# Side-chain choices in an antibody Fv against a PTS EIIB domain

The starting design is an antibody Fv whose heavy and light chains both sit against helices and loops of a PTS EIIB type-3 domain-containing protein from Lachnospiraceae.

Target sequence: MKRIVLICMSGLSTNLLVNKMKRTAKERGIEAEICAMSELAFTRYEKPTDVLLLGPQVSFRLEEMKQKLCPAGVRVALIEPENFARMDAEAVLQQAMEA

Starting design: VH: EVQLVESGGGLVQPGGSLRLSCAASGFTSGYSITNWVRQAPGKGLEWVGQIFIVGEYSTTHYAESVKGRFTISRDDSKNSLYLQMNSLKTEDTAVYYCARIPFEGGIQVLYWGQGTTVTVSS VL: DIVMTQTPLSLSVTPGQPASISCKSSQSLLDDDDDIFTNWVLQKPGQSPQRLIYEASKRYSGVPDRFSGSGSGTDFTLKISRVEAEDVGVYYCMQLGLETTFGQGTKLEIK

The two are predicted to dock like this:
Amino acid sequence: MKRIVLICMSGLSTNLLVNKMKRTAKERGIEAEICAMSELAFTRYEKPTDVLLLGPQVSFRLEEMKQKLCPAGVRVALIEPENFARMDAEAVLQQAMEA
Amino acid sequence: EVQLVESGGGLVQPGGSLRLSCAASGFTSGYSITNWVRQAPGKGLEWVGQIFIVGEYSTTHYAESVKGRFTISRDDSKNSLYLQMNSLKTEDTAVYYCARIPFEGGIQVLYWGQGTTVTVSS
Amino acid sequence: DIVMTQTPLSLSVTPGQPASISCKSSQSLLDDDDDIFTNWVLQKPGQSPQRLIYEASKRYSGVPDRFSGSGSGTDFTLKISRVEAEDVGVYYCMQLGLETTFGQGTKLEIK
Repeated sequence: MKRIVLICMSGLSTNLLVNKMKRTAKERGIEAEICAMSELAFTRYEKPTDVLLLGPQVSFRLEEMKQKLCPAGVRVALIEPENFARMDAEAVLQQAMEA
Repeated sequence: EVQLVESGGGLVQPGGSLRLSCAASGFTSGYSITNWVRQAPGKGLEWVGQIFIVGEYSTTHYAESVKGRFTISRDDSKNSLYLQMNSLKTEDTAVYYCARIPFEGGIQVLYWGQGTTVTVSS
Repeated sequence: DIVMTQTPLSLSVTPGQPASISCKSSQSLLDDDDDIFTNWVLQKPGQSPQRLIYEASKRYSGVPDRFSGSGSGTDFTLKISRVEAEDVGVYYCMQLGLETTFGQGTKLEIK
């Protein structure tokens, strides 16, 4: 089970992307728990996280989040803006599943 | 102060073309979802199409009834969106609204413009 | 394509009495998240649509607390606890998505 968290402002576009990612994972037989939350909500999130994906509007947070979380085994990456705009759940999920 | 203003409506003959504008003010983000919605006289609301903007990137989707005839585009320098309507039919007669959701986390604030009227008639 | 079906299509209410409007989608597009994308709007006579409810149950700022929304999955409801004269108009449910869908509208009139 890979645990994937998207950090963004919780909004319509992010929830649409997460929903498509869940459906894509189900269709592909990928065991993943996918959710979105604010950075503040993430500081209180108690579940283990394998991958943290940053939405384009919070890209300025990327280096700080990497420095804080990579030592704990969390892979931190920026969602490519074009894939976000296209709602390309396949590409974003593939990005999350990378080693 | 957030505001959406549609313009460019008018009388046009069947087969003609018209470009509507949706000018936005009070919005600060290059991330947004904007829908074009129309309402024929005495009828309900009908979705026409959508543009999703993520910085320099955008994607569009259209209702089946307008695919191939209508195109949504953007002009960032004027903070405006356009609906280019080609091959107009009498069935396209309606008030056209833009409805916008700025990219604000936690709150889905749906803003509506006042509408602009398109009449397709001989 | 998703179809949003509203019932009733028209209702006439004595001032001060409750009103209830149902909205059903033909299928769940977003699984457990359909309520997140479900909105209600009111179009008063001669006006553009105005926002009432987002995320199925949350009121926009300035919307009176006599309006309430509920539901999940494919079934959503808008209730007005006590109808006032200013509430007349057409109520639409809508589901925001990659392709946005509207219900047919429910016309509310005062007896």

All structures and binding changes here are computed predictions, not measurements. Binder residues carry H: (heavy) or L: (light), and target residues have no prefix. Numbering runs sequentially along each chain and follows no antibody scheme.

In CDR-H2, H:F52, H:V54, H:Y57 and H:T59 cover much of the target from P81 to M87. H:Y31 rests against P56 and Q57, while residues from both chains surround L12. CDR-H3 reaches S10, and CDR-L1 lies along N15, L16, N19 and R23. Each step modifies the incumbent, the best design so far, and is compared with it.

## Step 1: H:Y31N

How does H:Y31N rate as a modification to binding?

Result: Very harmful, by prediction. The CDR-H1 tyrosine lies against P56 and Q57, and with asparagine the Fv cannot be placed reliably. A short amide probably cannot replace the ring's broad surface. The starting design remains the incumbent.

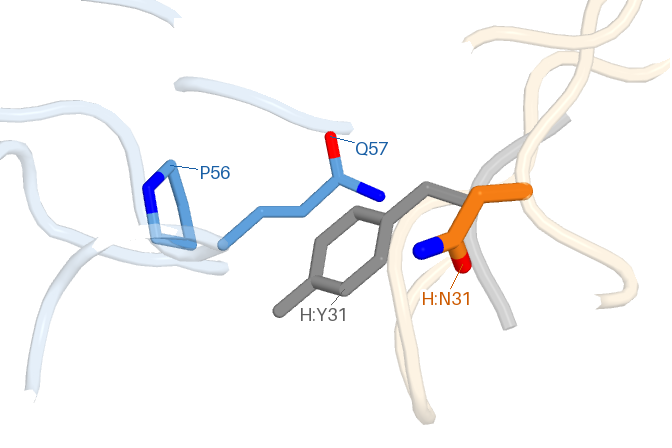
H:Y31N beside P56 and Q57, with the old side chain gray, the new one orange and target residues blue. These views use one predicted model apiece and draw its polar contacts as dashes; the description keeps to bonds found in a majority of the models.

## Step 2: H:F103L + L:F37L

Is H:F103L + L:F37L deleterious to binding of the target?

Result: No; it is predicted to be advantageous. In CDR-H3, H:F103 contacts S13 and Q57, whereas leucine only grazes these, S10 and L12. In CDR-L1, L:F37 meets L12, N15 and L16, and leucine keeps only L16. Contact with N15 also passes from L:I36 to L:L30.

Smaller side chains may let the loops settle better, but the contacts do not explain the gain, and neither substitution can be credited alone. Both are carried forward.

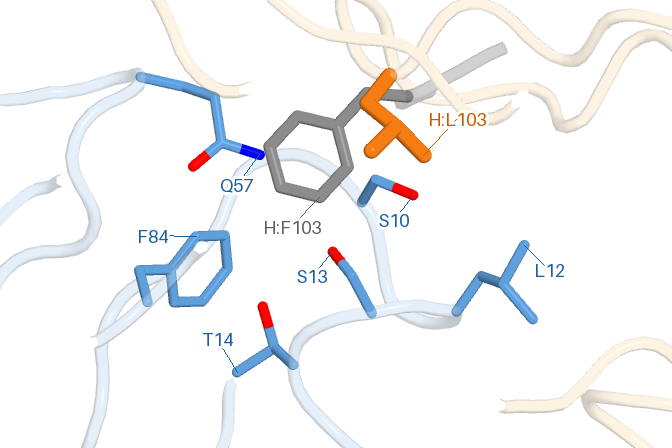
H:F103L with target residues including S10, L12, S13 and Q57.

## Step 3: L:L37Y

Gain, loss or no change from L:L37Y?

Result: A predicted loss. Tyrosine keeps the leucine's contact with L16, adds L12 and hydrogen-bonds to the L16 backbone. However, L:L30 in the same loop loses N15 and L16, suggesting that the ring displaces a useful neighbor. Leucine stays.

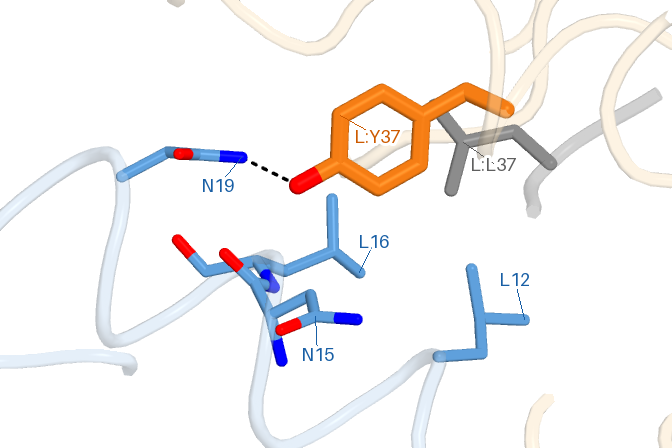
L:L37Y near L12, N15, L16 and N19.

## Step 4: H:F52L

Does H:F52L impair binding of this Fv to the target?

Result: Yes, modelled binding is severely impaired. The CDR-H2 phenylalanine sits among S13, F84, A85 and M87, and the leucine variant finds no dependable binding position. Hydrophobicity alone seems insufficient in this largely nonpolar patch. The incumbent stands.

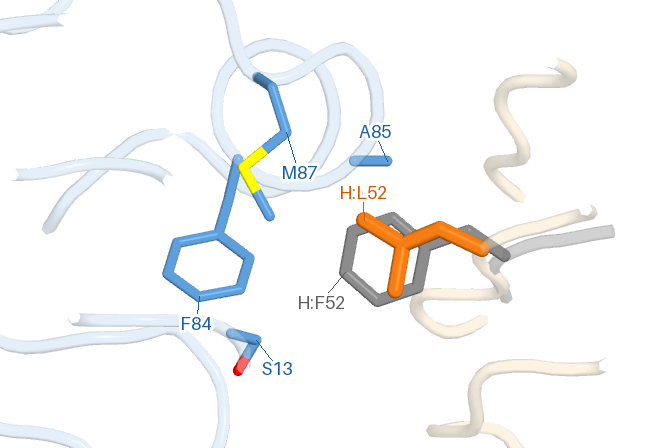
H:F52L among S13, F84, A85 and M87.

## Step 5: L:L96M

Consider L:L96M. Does it raise, lower or preserve binding?

Result: It roughly preserves predicted binding. Either side chain at this CDR-L3 position touches L12, and elsewhere L:I36 regains N15. Methionine, nonpolar and similar in size, apparently does the same job. The incumbent keeps leucine.

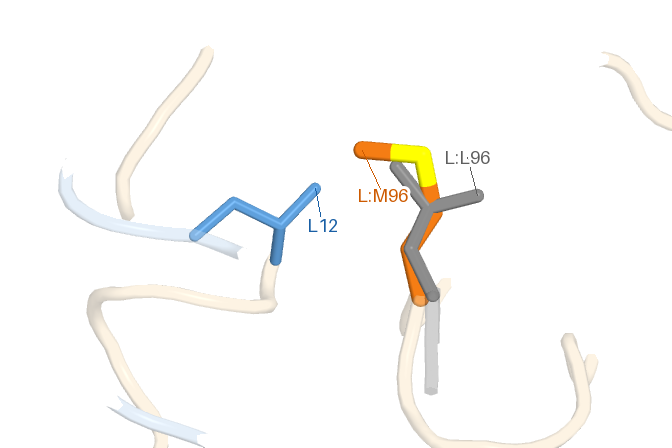
L:L96M next to target L12.

## Step 6: H:F52R

Any binding penalty from H:F52R?

Result: Yes, a large predicted penalty. Replacing the ring that contacts S13, F84, A85 and M87 leaves the arrangement of the complex uncertain. Arginine probably fits poorly, and these target residues offer no opposite charge to offset its burial. Phenylalanine stays.

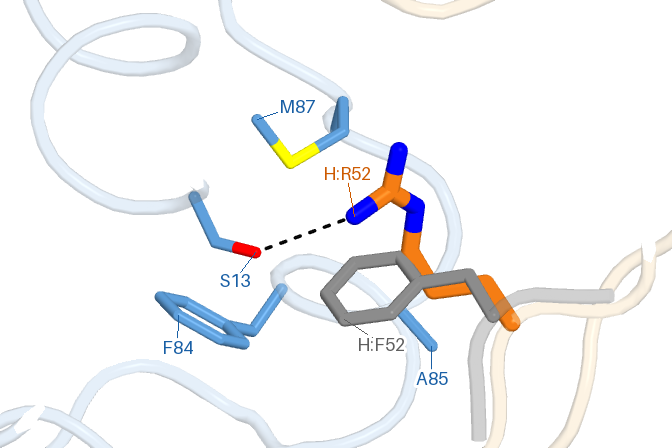
H:F52R with S13, F84, A85 and M87.

## Step 7: H:G105L + L:G97L

How does H:G105L + L:G97L rate as a change to binding?

Result: Harmful, according to the prediction. H:G105 in CDR-H3 brushes M9 and S10, and L:G97 in CDR-L3 brushes L16. Neither leucine holds a consistent target contact, and L:L37 loses L16, although L:I36 picks up N15.

One or both loops may need glycine's small size or backbone freedom, but the effects cannot be separated. Both glycines remain.

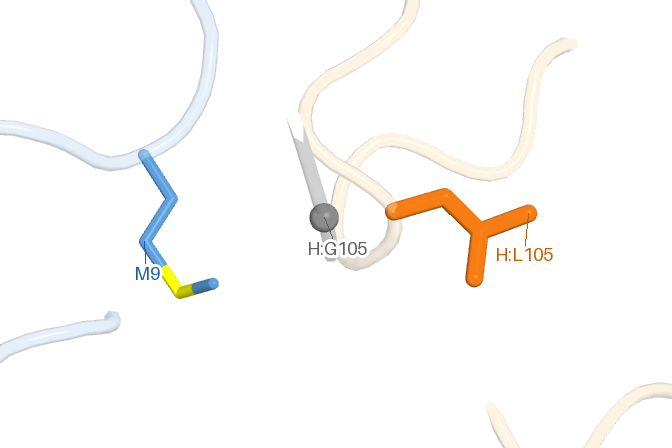
H:G105L near M9.

## Step 8: H:Y31F + L:D32W

Is H:Y31F + L:D32W deleterious to binding?

Result: Yes, it is computed to be deleterious. Phenylalanine still lies against P56 and Q57 but lacks the hydrogen bond that H:Y31 makes to the P56 backbone in this incumbent. In CDR-L1, L:D32 has no stable target partner, while tryptophan reaches N15, V18, N19 and K22. H:Q108 also gains contact with S10 and a hydrogen bond to the G11 backbone.

The lost bond might outweigh these additions, though the pair does not show which substitution is responsible. Neither is kept.

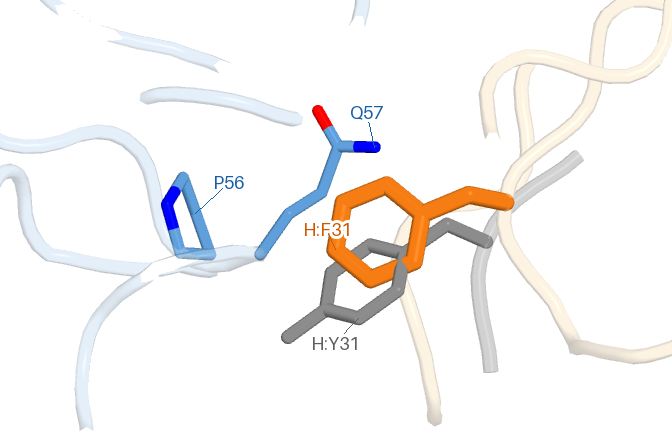
H:Y31F beside P56 and Q57.

## Step 9: H:V54G

Gain, loss or no change from H:V54G?

Result: A large loss in predicted binding. The CDR-H2 valine nestles among P56, P81, F84 and A85, whereas glycine only skims A85. H:Y57 shifts from P81 to A85, and H:T59 loses its hydrogen bond to the A85 backbone.

Removing the side chain probably leaves a nonpolar gap and loosens the loop. New light-chain contacts with N15 and K20 do not compensate, and valine stays.

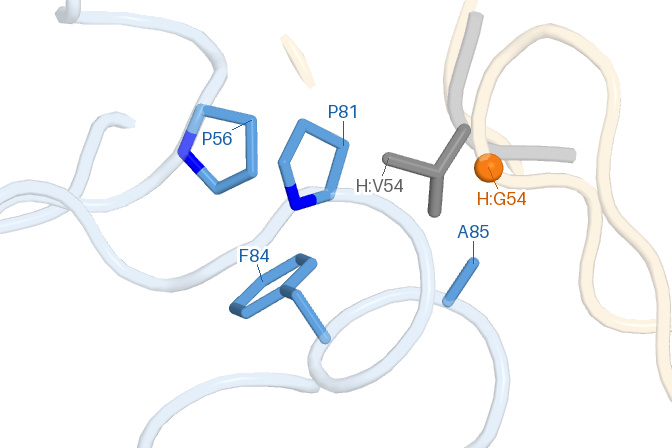
H:V54G among P56, P81, F84 and A85.

## Step 10: H:G106Y

Does H:G106Y impair binding to the target?

Result: No, it improves modelled binding. This CDR-H3 glycine scarcely reaches M9. Tyrosine lies against C8, M9, S10, G11 and S38 and hydrogen-bonds to the backbones of C8 and M37. Nearby, H:G105 forms a backbone hydrogen bond with M9 and H:L103 settles against S13, although L:L30 loses N15.

A flat ring with a polar tip seems well suited to these target loops, which offer both surface to cover and backbone groups to pair with. H:G106Y joins the incumbent.

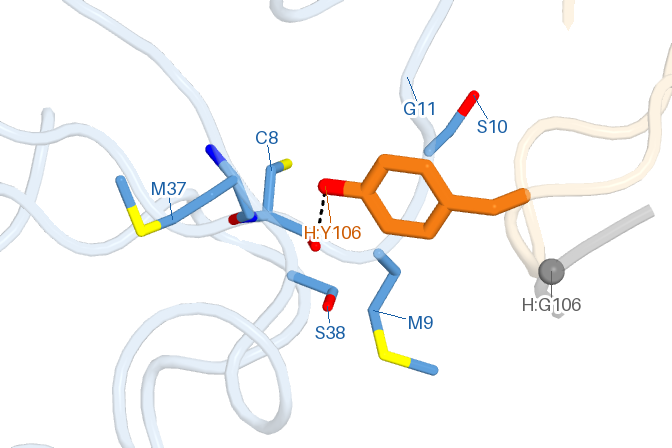
H:G106Y with C8, M9, S10, G11, M37 and S38.

## Step 11: H:Y31F

Consider H:Y31F alone. Does it raise, lower or preserve binding?

Result: It is expected to leave binding about the same. Both rings contact P56 and Q57, and in this incumbent the tyrosine has no hydrogen bond to P56 to give up. Elsewhere, H:Y106 loses its bond to C8. Taken with step 1, this suggests that the ring matters more than the hydroxyl. The incumbent retains tyrosine.

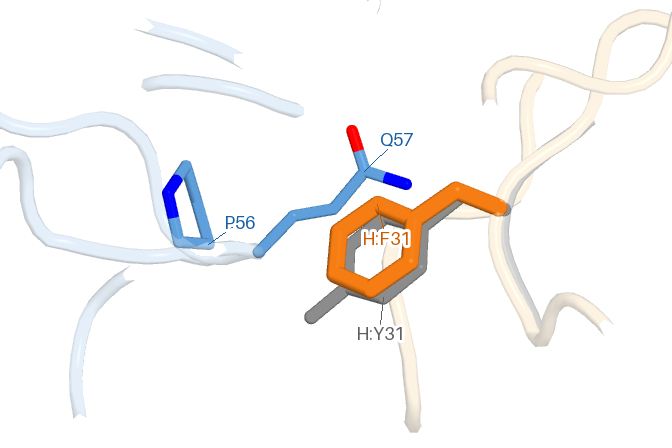
H:Y31F against P56 and Q57.

## Step 12: H:F52I + L:L96V

Any binding penalty from H:F52I + L:L96V?

Result: Yes, a heavy penalty is predicted. Isoleucine keeps A85 but gives up the phenylalanine's contacts with S13, F84 and M87. Valine, shorter than L:L96, hardly reaches L12.

Both side chains appear to underfill their sites. Steps 4 and 6 make the heavy-chain substitution a plausible cause, but its share is not isolated here. Neither is carried forward.

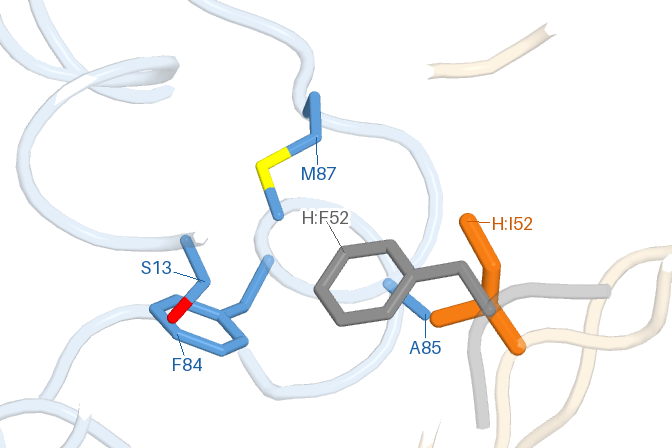
H:F52I with S13, F84, A85 and M87.

## Step 13: H:I33F

How does H:I33F rate as a modification to binding?

Result: Beneficial, by prediction. The CDR-H1 isoleucine touches only L12, while phenylalanine extends to S13 and L16 as well. The larger nonpolar side chain probably fills spare room against the leucines of this target helix. H:I33F enters the incumbent.

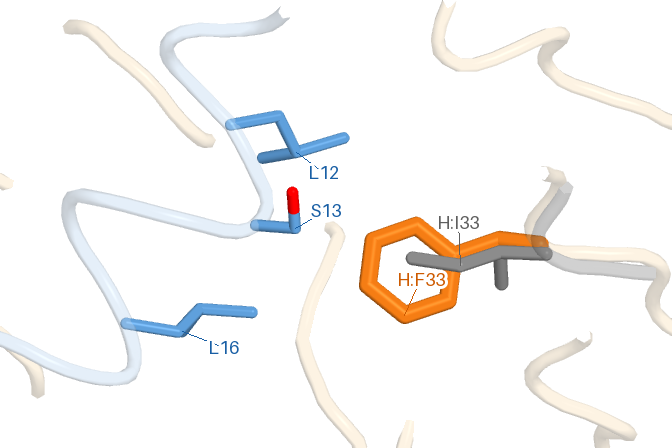
H:I33F beside L12, S13 and L16.

## Step 14: L:D32W

Is L:D32W alone deleterious to binding?

Result: No, it is predicted to be about neutral. Aspartate makes no lasting target contact, whereas tryptophan again covers N15, V18, N19 and K22, and the L:D31 backbone gains a hydrogen bond to N19. This mostly polar surface may offer little reward for a large ring. Aspartate stays.

Each half of step 8 is thus roughly neutral alone, but on different incumbents, so the cause of that earlier loss remains unsettled.

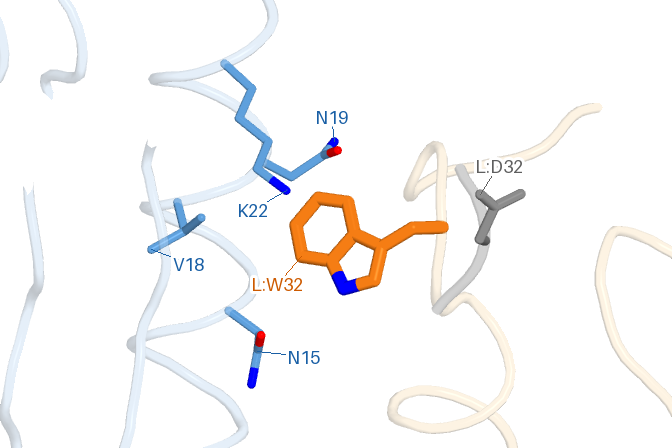
L:D32W alongside N15, V18, N19 and K22.

## Step 15: H:F52W

Gain, loss or no change from H:F52W?

Result: A large computed loss. Tryptophan retains S13 and M87 but trades F84 and A85 for L12 and L16. H:F33 loses S13 and L16, and H:V54 loses P81, while L:L98 gains K20.

The bigger ring appears to intrude on its neighbors. With leucine and arginine also faring badly, this site seems to require phenylalanine's particular size and shape. The incumbent is unchanged.

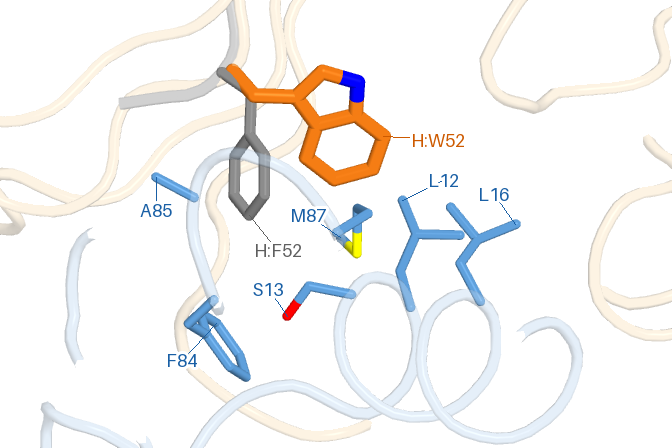
H:F52W among L12, S13, L16, F84, A85 and M87.

## The best design and what the target favors

The highest-ranked design is the incumbent from step 13, carrying H:I33F + H:F103L + H:G106Y + L:F37L. Its predicted binding is far better than the starting design's, and its interface is modelled with confidence.

Final design: VH: EVQLVESGGGLVQPGGSLRLSCAASGFTSGYSFTNWVRQAPGKGLEWVGQIFIVGEYSTTHYAESVKGRFTISRDDSKNSLYLQMNSLKTEDTAVYYCARIPLEGYIQVLYWGQGTTVTVSS VL: DIVMTQTPLSLSVTPGQPASISCKSSQSLLDDDDDILTNWVLQKPGQSPQRLIYEASKRYSGVPDRFSGSGSGTDFTLKISRVEAEDVGVYYCMQLGLETTFGQGTKLEIK

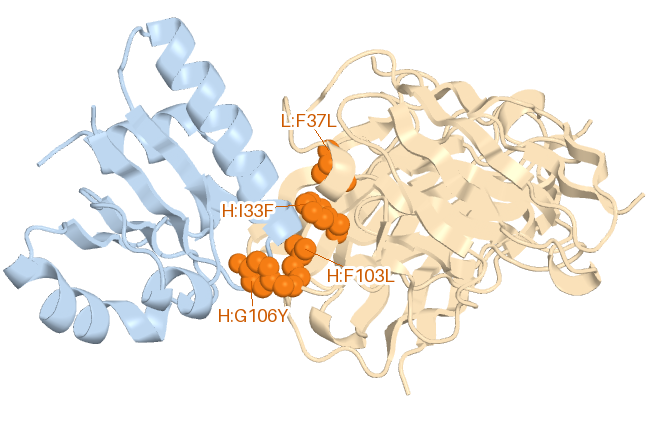
The whole final complex, with the target pale blue, the binder pale orange and side chains that differ from the start as orange spheres.

The predictions favor a closely fitted nonpolar center: phenylalanine at H:52 against S13, F84, A85 and M87, valine at H:54 among P56, P81, F84 and A85, and phenylalanine at H:33 across L12, S13 and L16. Around it, they favor tyrosine at H:106, covering M9 to G11 and bonding to the C8 backbone, and a ring at H:31, where tyrosine and phenylalanine perform alike when compared directly.

Leucine or methionine serves at L:96 against L12. Leucines at H:103 and L:37 are favored over phenylalanines as a pair. H:Y57, H:T59, L:L30 and a salt bridge from L:D31 to R23 also belong to the modelled interface, though no substitution tests them.

The predictions argue against shrinking, enlarging or charging H:F52, removing the H:V54 side chain, placing asparagine at H:31 or tyrosine at L:37, and replacing H:G105 and L:G97 together with leucine. Extra contact alone is a poor guide: added bulk is favored where it appears to fill open space without pushing useful neighbors aside.